The target is a bacterial PBP domain-containing protein.

Target sequence: MNRFVNWMVLSAGLWWAVPTVAADFVVVVNPEVAISGLTKDDLKRIYQGEKTEWPGDGAIVPFDQDAGSPLRAAFSKEVLGTTVAEVQTFWINKKMTGGLTGPKVFRSSTLVKKFVARTPGAIAYLAADEVDDTVKVVAVSGL

Starting minibinder: SEEEREYEEDVEEIVKLVLTVMRRRGDYSEEMMKKLIKITMEMMGVDDEALYEDAVERIKKKLQ

The two are predicted to dock like this:
Amino acid sequence: MNRFVNWMVLSAGLWWAVPTVAADFVVVVNPEVAISGLTKDDLKRIYQGEKTEWPGDGAIVPFDQDAGSPLRAAFSKEVLGTTVAEVQTFWINKKMTGGLTGPKVFRSSTLVKKFVARTPGAIAYLAADEVDDTVKVVAVSGL
Amino acid sequence: SEEEREYEEDVEEIVKLVLTVMRRRGDYSEEMMKKLIKITMEMMGVDDEALYEDAVERIKKKLQ
């Protein structure tokens, strides 16, 4: 009495539930920032206030999208590994304990792009379709 | 209205964030609360005295 082996293909369902990131982001810097690439860990350290200067002298000036922005949520998840609310509580606590201020928040991507273009040392993130030659794209390894 | 919805969302977010930080620090003093409200409002880019006072009153009520 032989029982035939049922090898149903069961793996197809595991990868079909890919979460759609609400927006893909591209990291941009002020054109005068000399770097062309960052690691994901460097980017995390920048946005947590642990890395504050570009190589060769110059302050890093990080900007954030609005707290309600899908781009903000995507960046917080992919780079910082957490929610926007947790990032906000992190910076509230940092201000309380050490007087440290988090990245400046702008109400629109248009403003973010404008101020990156005009602010020496600035870094931010934009949707790919908002990038133009007024800002410099930085490749981020690990994304 | 849209402005009323935005106001209510802002004050509820302030209340939530401030209570979260107060609980995690174990400090429920009025001094800590007021300082955290101002820090949170600055972070959110809002500067509205009525919103500040509303947040103070809502948090005091929740701590009773």
């Amino acid at each position: 009495m032989n029982r035939f082996v049922n090898w149903m293909v069961l793996s197809a369902g595991l990868w079909w539930a890919v979460p759609t990131v609400a927006a893909d982001f591209v990291v941009v810097v002020n054109p005068e920032v000399a770097i062309s690439g960052l690691t994901k860990d460097d980017l995390k350290r920048i946005y947590q206030g642990e890395k504050t200067e570009w190589p060769g002298d110059g302050a890093i000036v990080p900007f954030d999208q609005d707290a309600g922005s899908p781009l903000r949520a995507a960046f917080s998840k992919e780079v910082l590994g957490t929610t926007v609310a947790e990032v906000q509580t992190f910076w509230i606590n940092k201000k309380m304990t050490g007087g440290l201020t988090g990245p400046k928040v702008f109400r629109s991507s248009t403003l973010v792009k404008k101020f990156v273009a005009r602010t020496p040392g600035a870094i931010a993130y934009l949707a790919a379709d908002e990038v133009d030659d007024t800002v410099k794209v930085v490749a981020v390894s690990g994304l | 209205s849209e402005e009323e919805r935005e106001y209510e969302e802002d004050v509820e977010e302030i209340v939530k964030l401030v209570l979260t930080v107060m609980r995690r620090r174990g400090d429920y003093s009025e001094e800590m609360m007021k300082k955290l409200i101002k820090i949170t409002m600055e972070m959110m880019g809002v500067d509205d005295e009525a919103l500040y006072e509303d947040a103070v009153e809502r948090i005091k009520k929740k701590l009773q």

All structures and binding changes described here are computational predictions, and none has been confirmed by measurement.

## Variant 1: Asp10 and Glu42

How would you describe the impact of the binder mutations p.Asp10Arg and p.Glu42Asp on binding?

Prediction: Positive, most likely. Position 10, in the first helix, makes no lasting contact before or after. In the second helix, Glu42 grazes the target's Lys95, while the shorter Asp42 has no regular partner. These contacts do not explain the gain, and neither mutation can be credited alone. This variant becomes the template, the design on which further mutations are made.

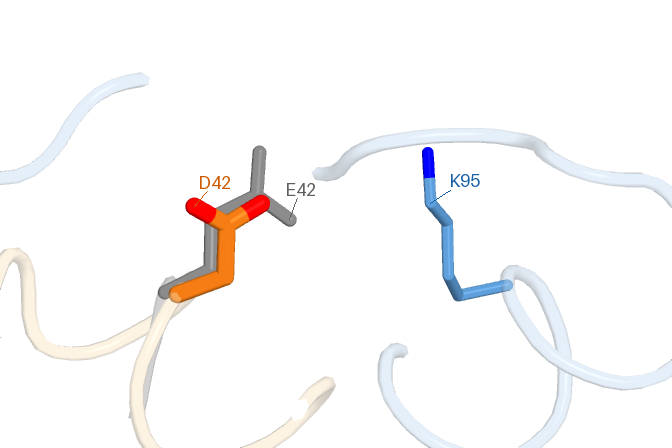
The p.Glu42Asp mutation beside target Lys95, with the old side chain in gray, the new one in orange and the target in blue. The close-ups each come from a single predicted structure, whose polar contacts are dashed; some don't hold up in repeat predictions, and the text doesn't count them.

## Variant 2: Glu13

Does p.Glu13Tyr leave the binder's affinity intact?

Prediction: No, affinity drops sharply. Glu13, in the first helix, hydrogen-bonds to the target's Gln88. The tyrosine variant cannot be placed reliably on the target, so its contacts are unknown. A bulky ring may be a poor substitute for a flexible polar side chain here.

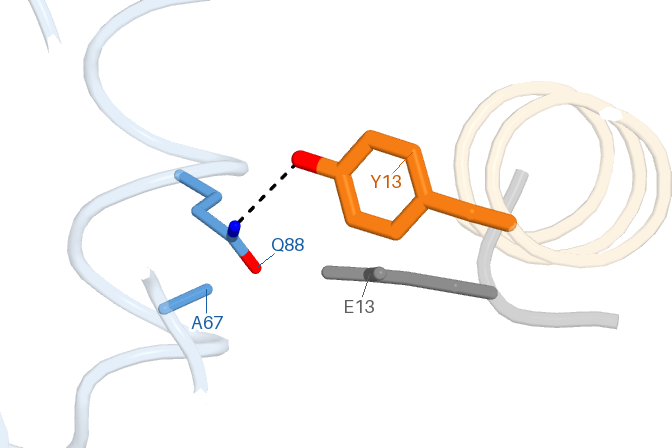
The p.Glu13Tyr mutation with target Ala67 and Gln88.

## Variant 3: Met43

Is the p.Met43Leu variant going to bind the target worse?

Prediction: Yes, worse. Met43, in the second helix, rests against the target's Gln88 and Ile92. Leucine keeps Ile92 but trades Gln88 for Trp91. Binder Asp42 gains a salt bridge to target Lys95, while binder Thr20 loses target Thr89. Both side chains are hydrophobic, so shape may be what matters.

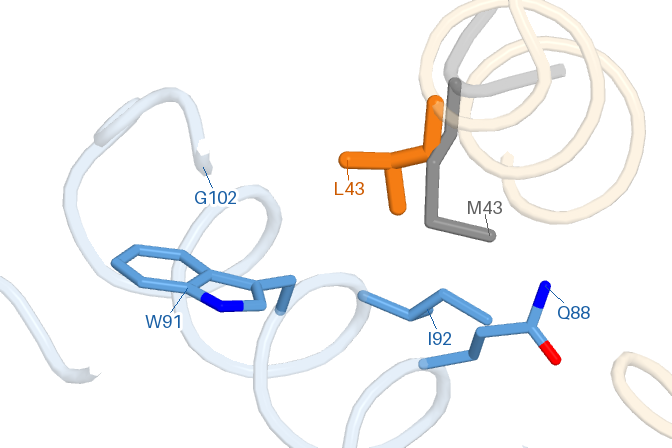
The p.Met43Leu mutation with target Gln88, Trp91, Ile92 and Gly102.

## Variant 4: Leu36

What impact does p.Leu36Val have on binding?

Prediction: Negligible, most likely. The smaller valine preserves this second-helix position's hydrophobic contact with the target's Met96. Binder Thr20 and Val21 lose target Thr89, and binder Lys35 loses Met96, apparently at little cost. The template keeps leucine.

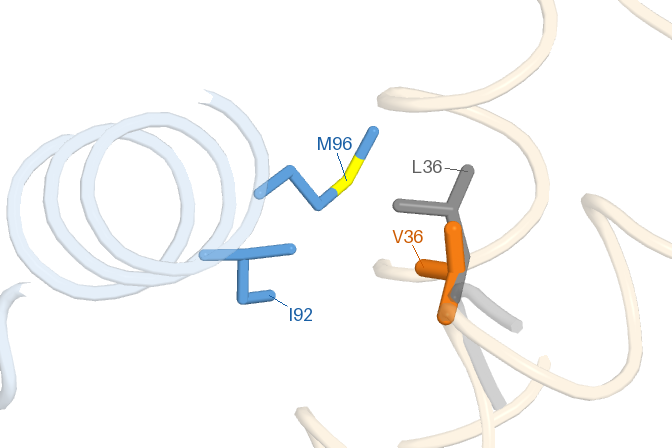
The p.Leu36Val mutation with target Ile92 and Met96.

## Variant 5: Glu30 and Met43

Do p.Glu30Arg and p.Met43Gln together leave affinity intact?

Prediction: Yes, affinity is about the same. Position 30, in the second helix, engages the target in neither form. Gln43 gives up methionine's contact with target Gln88, but lies against Trp91 and hydrogen-bonds to the backbone of Ile92. That bond may offset the cost of placing a polar group there, though the pairing obscures each mutation's effect. Neither is kept.

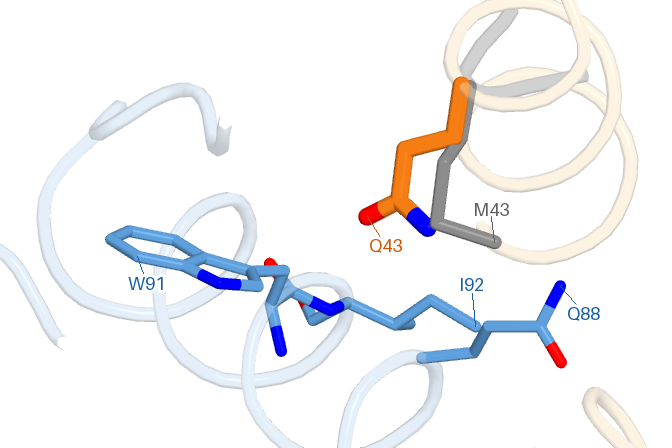
The p.Met43Gln mutation with target Gln88, Trp91 and Ile92.

## Variant 6: Arg25

Will the p.Arg25Val variant bind the target worse?

Prediction: Yes, worse. In the template, Arg25 of the first helix only brushes the target's Asn93, Met96 and Thr97. With valine, the modelled binding arrangement is uncertain. Those light contacts explain little, although valine lacks arginine's reach and is less suited to a helix.

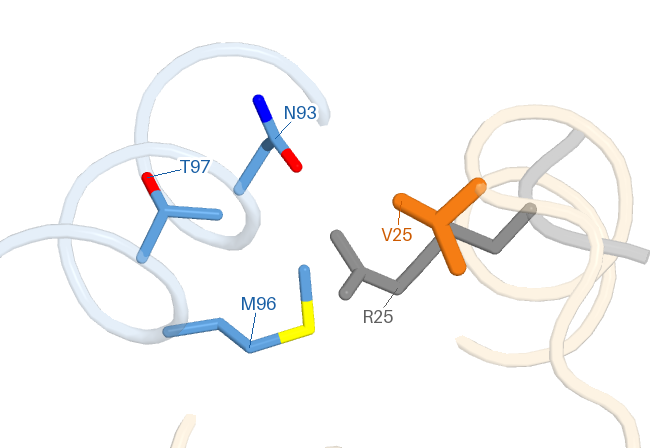
The p.Arg25Val mutation with target Asn93, Met96 and Thr97.

## Variant 7: Met43

How would you describe the impact of p.Met43Val on binding?

Prediction: Strongly positive, most likely. Valine retains methionine's contacts with target Gln88 and Ile92 and adds Trp91. Binder Asp42 forms a salt bridge with target Lys95, while binder Thr20 and Val21 lose target Thr89. The leucine variant also had that bridge, so the likelier explanation is that compact, branched valine fits against Gln88, Trp91 and Ile92 at once. This variant becomes the template.

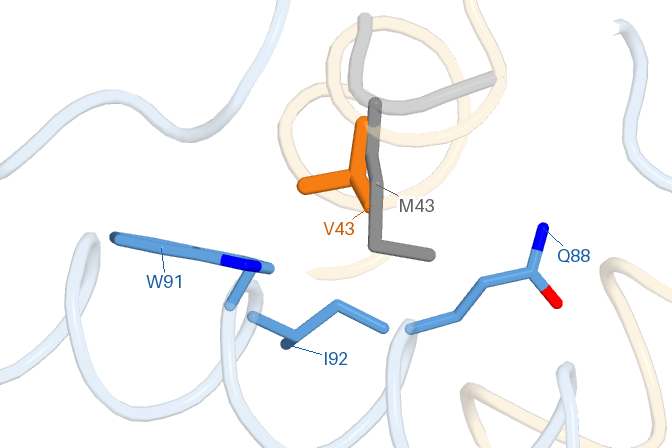
The p.Met43Val mutation with target Gln88, Trp91 and Ile92, the old binder laid onto the new pose.

## Variant 8: Ile39

Does affinity remain intact with p.Ile39Met?

Prediction: No, it falls steeply. Ile39, in the second helix, nestles against the target's Ile92, Lys95 and Met96. Methionine keeps the last two but loses Ile92, and binder Lys35 loses Met96. New packing of binder Arg25 against Met96 and Asp42 against Lys95 does not compensate. Isoleucine's branched shape probably fills this site better than a flexible, unbranched chain.

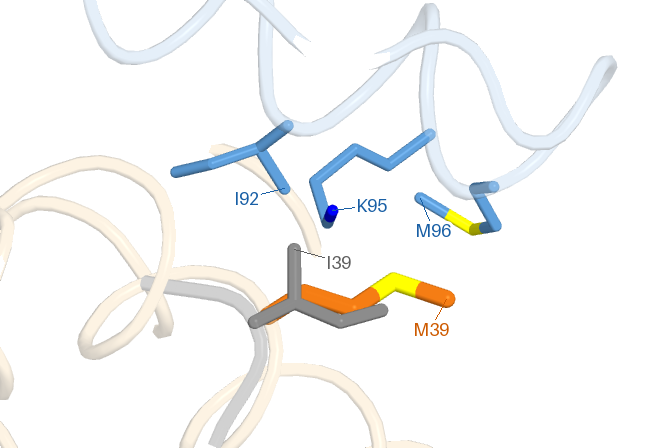
The p.Ile39Met mutation with target Ile92, Lys95 and Met96.

## Variant 9: Glu13

Is the p.Glu13Phe variant going to bind worse?

Prediction: Yes, much worse. Phenylalanine cannot make glutamate's hydrogen bond to target Gln88, and no dependable binding arrangement emerges. Tyrosine fared similarly, suggesting that this position is ill suited to an aromatic ring, with or without a hydroxyl.

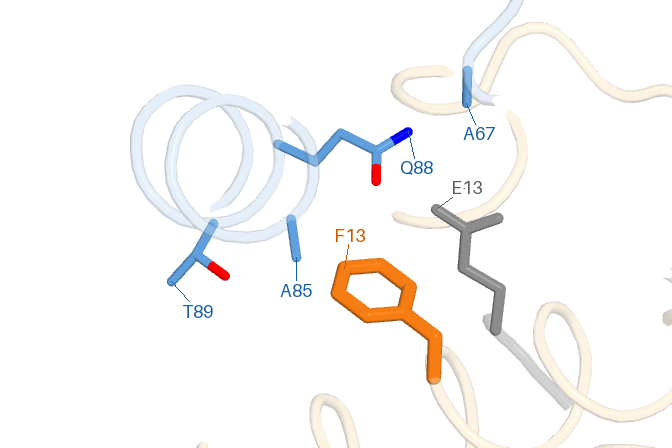
The p.Glu13Phe mutation with target Ala67, Ala85, Gln88 and Thr89.

## Variant 10: Ile39

What is the impact of p.Ile39Pro on binding?

Prediction: Negative, most likely. Proline only skims target Ile92, Lys95 and Met96, where isoleucine sat snugly. Binder Asp42 gains packing against Lys95, but binder Leu17 and Val21 lose target Ala85 and Ile92, respectively. Proline can distort a helix, and, as with methionine, poorer contact with Ile92 may contribute.

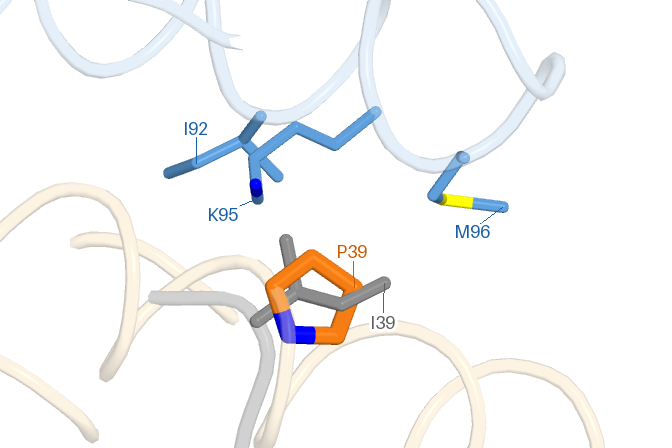
The p.Ile39Pro mutation with target Ile92, Lys95 and Met96.

## Variant 11: Arg24

Does p.Arg24Lys leave affinity intact?

Prediction: No, affinity drops. Arg24, in the first helix, forms a salt bridge with the target's Glu86. Lysine keeps the positive charge but finds no stable partner. The bridge probably depends on arginine's longer reach and broad guanidinium group.

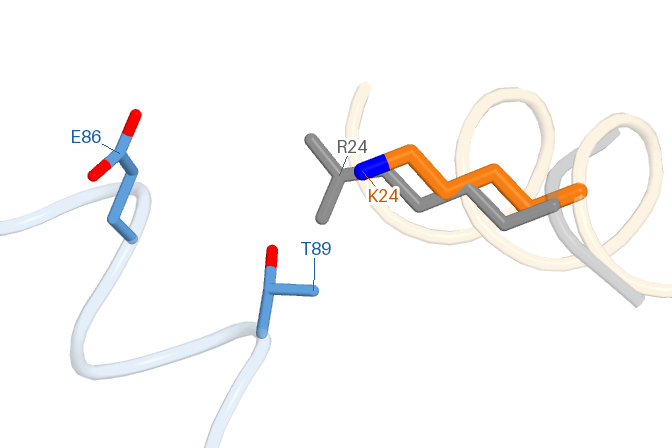
The p.Arg24Lys mutation with target Glu86 and Thr89.

## Variant 12: Val43

Will the p.Val43Thr variant bind the target worse?

Prediction: Yes, far worse. Threonine has nearly valine's shape, with a hydroxyl replacing a methyl. Close packing against target Gln88, Trp91 and Ile92 gives way to glancing contact with Trp91, Ile92 and Val105. Unlike Gln43 earlier, Thr43 shows no hydrogen bond to the target, so its polarity probably goes uncompensated.

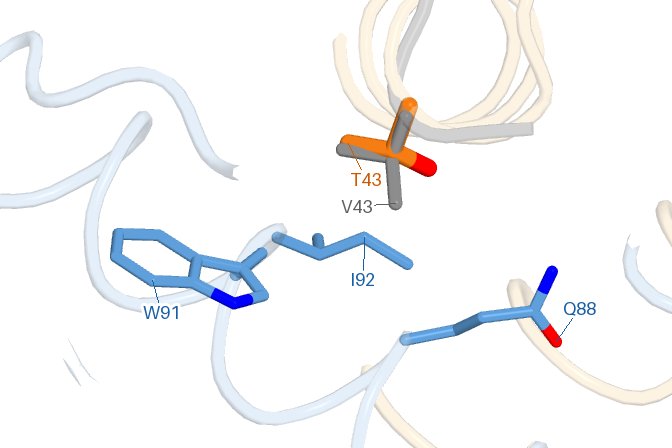
The p.Val43Thr mutation with target Gln88, Trp91 and Ile92.

## Variant 13: Val21 and Val46

How would you describe the joint impact of p.Val21Met and p.Val46Ile?

Prediction: Negative for binding, most likely. In the first helix, Met21 keeps valine's contact with target Ile92 and extends to Asn93, while binder Arg25 settles against target Met96. Position 46, in a loop, stays unengaged. The added contacts do not explain the decline, and either mutation could be responsible.

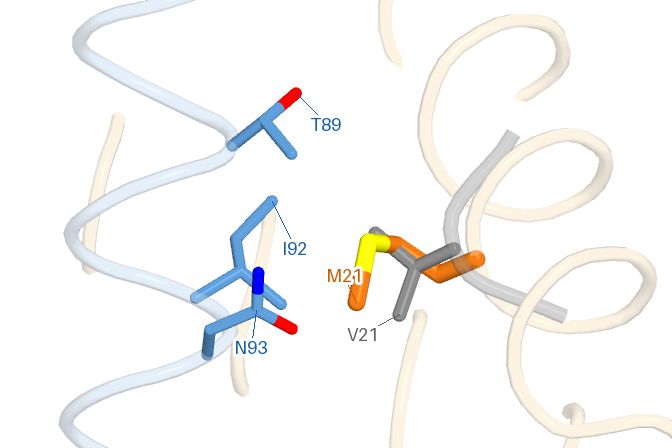
The p.Val21Met mutation with target Thr89, Ile92 and Asn93.

## Variant 14: Tyr7

Does p.Tyr7His leave the binder's affinity intact?

Prediction: No, affinity actually increases. Neither tyrosine nor histidine at this first-helix position makes sustained contact with the target, so the contacts offer no explanation. This variant becomes the template.

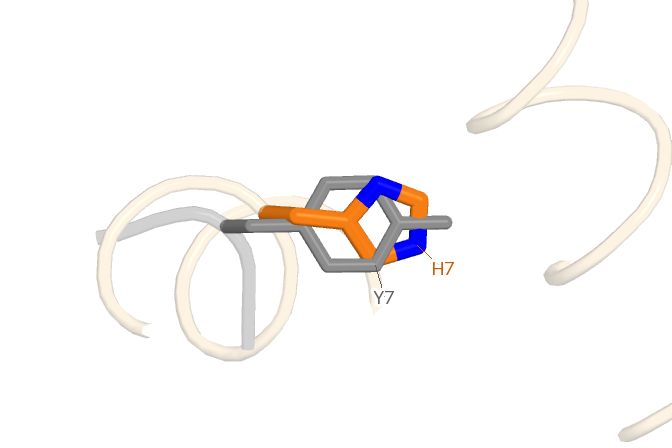
The p.Tyr7His mutation, with no target residue close enough to be drawn.

## Variant 15: Glu6 and Leu36

Is the variant with p.Glu6Gln and p.Leu36Gln going to bind worse?

Prediction: Yes, much worse. In the template, Glu6 of the first helix lightly touches target Arg107, and Leu36 leans against target Met96. The variant's placement is unreliable. Since valine was tolerated at 36, losing hydrophobic character there is a plausible cause, but removing the charge at 6 could also matter.

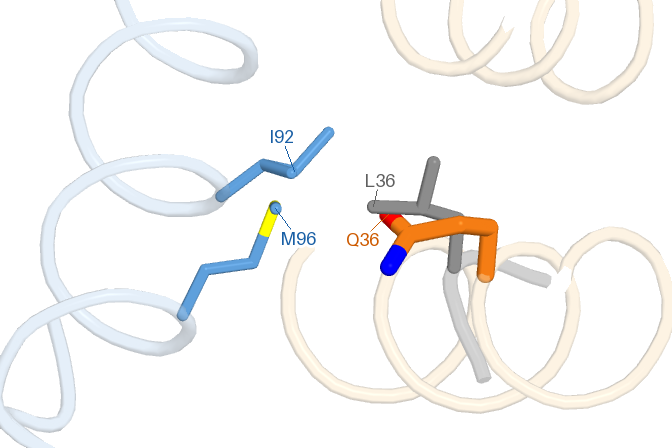
The p.Leu36Gln mutation with target Ile92 and Met96.

## Variant 16: Glu13 and Val43

What impact do p.Glu13Gln and p.Val43Ser have on binding?

Prediction: Strongly negative, most likely. Gln13 preserves the hydrogen bond to target Gln88. Small, polar Ser43 gives up valine's packing and merely grazes target Ile92 and Val105, and binder Asp42 loses its salt bridge to target Lys95. The threonine result makes serine the likelier cause, though the two mutations are not separated.

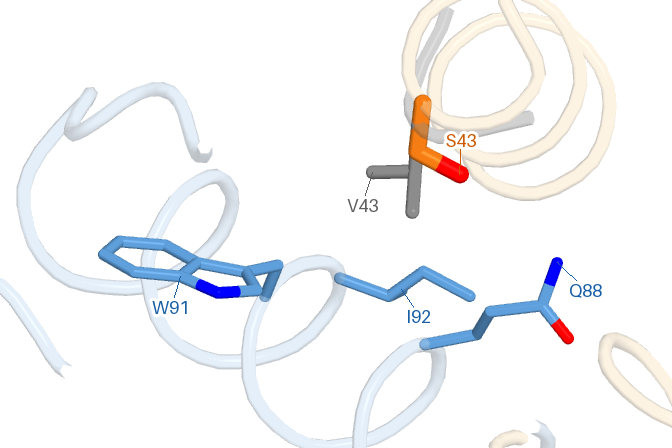
The p.Val43Ser mutation with target Gln88, Trp91 and Ile92.

## What this target wants

The best design is variant 14, carrying p.Tyr7His, p.Asp10Arg, p.Glu42Asp and p.Met43Val. It is predicted to bind far better than the starting design, with a confidently modelled interface.

Final sequence: SEEEREHEERVEEIVKLVLTVMRRRGDYSEEMMKKLIKITMDVMGVDDEALYEDAVERIKKKLQ

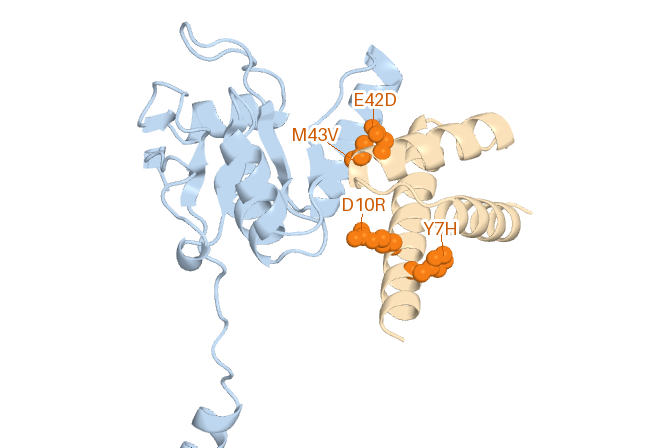
The final complex, with the target in pale blue, the binder in pale orange and side chains that differ from the start as orange spheres.

The predictions favor hydrophobic side chains fitted closely to the target's helical surface around Trp91, Ile92 and Met96. On the binder, that means compact valine at 43, isoleucine at 39, and leucine or valine at 36. Binder Val21 and Thr40 also cover target Ile92, Met32 and Lys35 flank target Met96, and Leu17 meets target Ala85 and Gln88.

Around this core, they favor polar partners: binder Glu13 for target Gln88, and binder Asp42 for target Lys95. In the final model, binder Arg10 also forms a salt bridge with target Asp66, though it lies near the like-charged Arg107. Arginine is preferred to lysine at binder position 24, even though its bridge to target Glu86 is not among the final contacts. Histidine at 7 is favored for reasons the contacts do not reveal.

The predictions argue against aromatic rings at binder position 13, valine at 25, methionine or proline at 39, and leucine or threonine at 43. Serine at 43 and glutamine at 36 also look unfavorable, though each appears only alongside another mutation.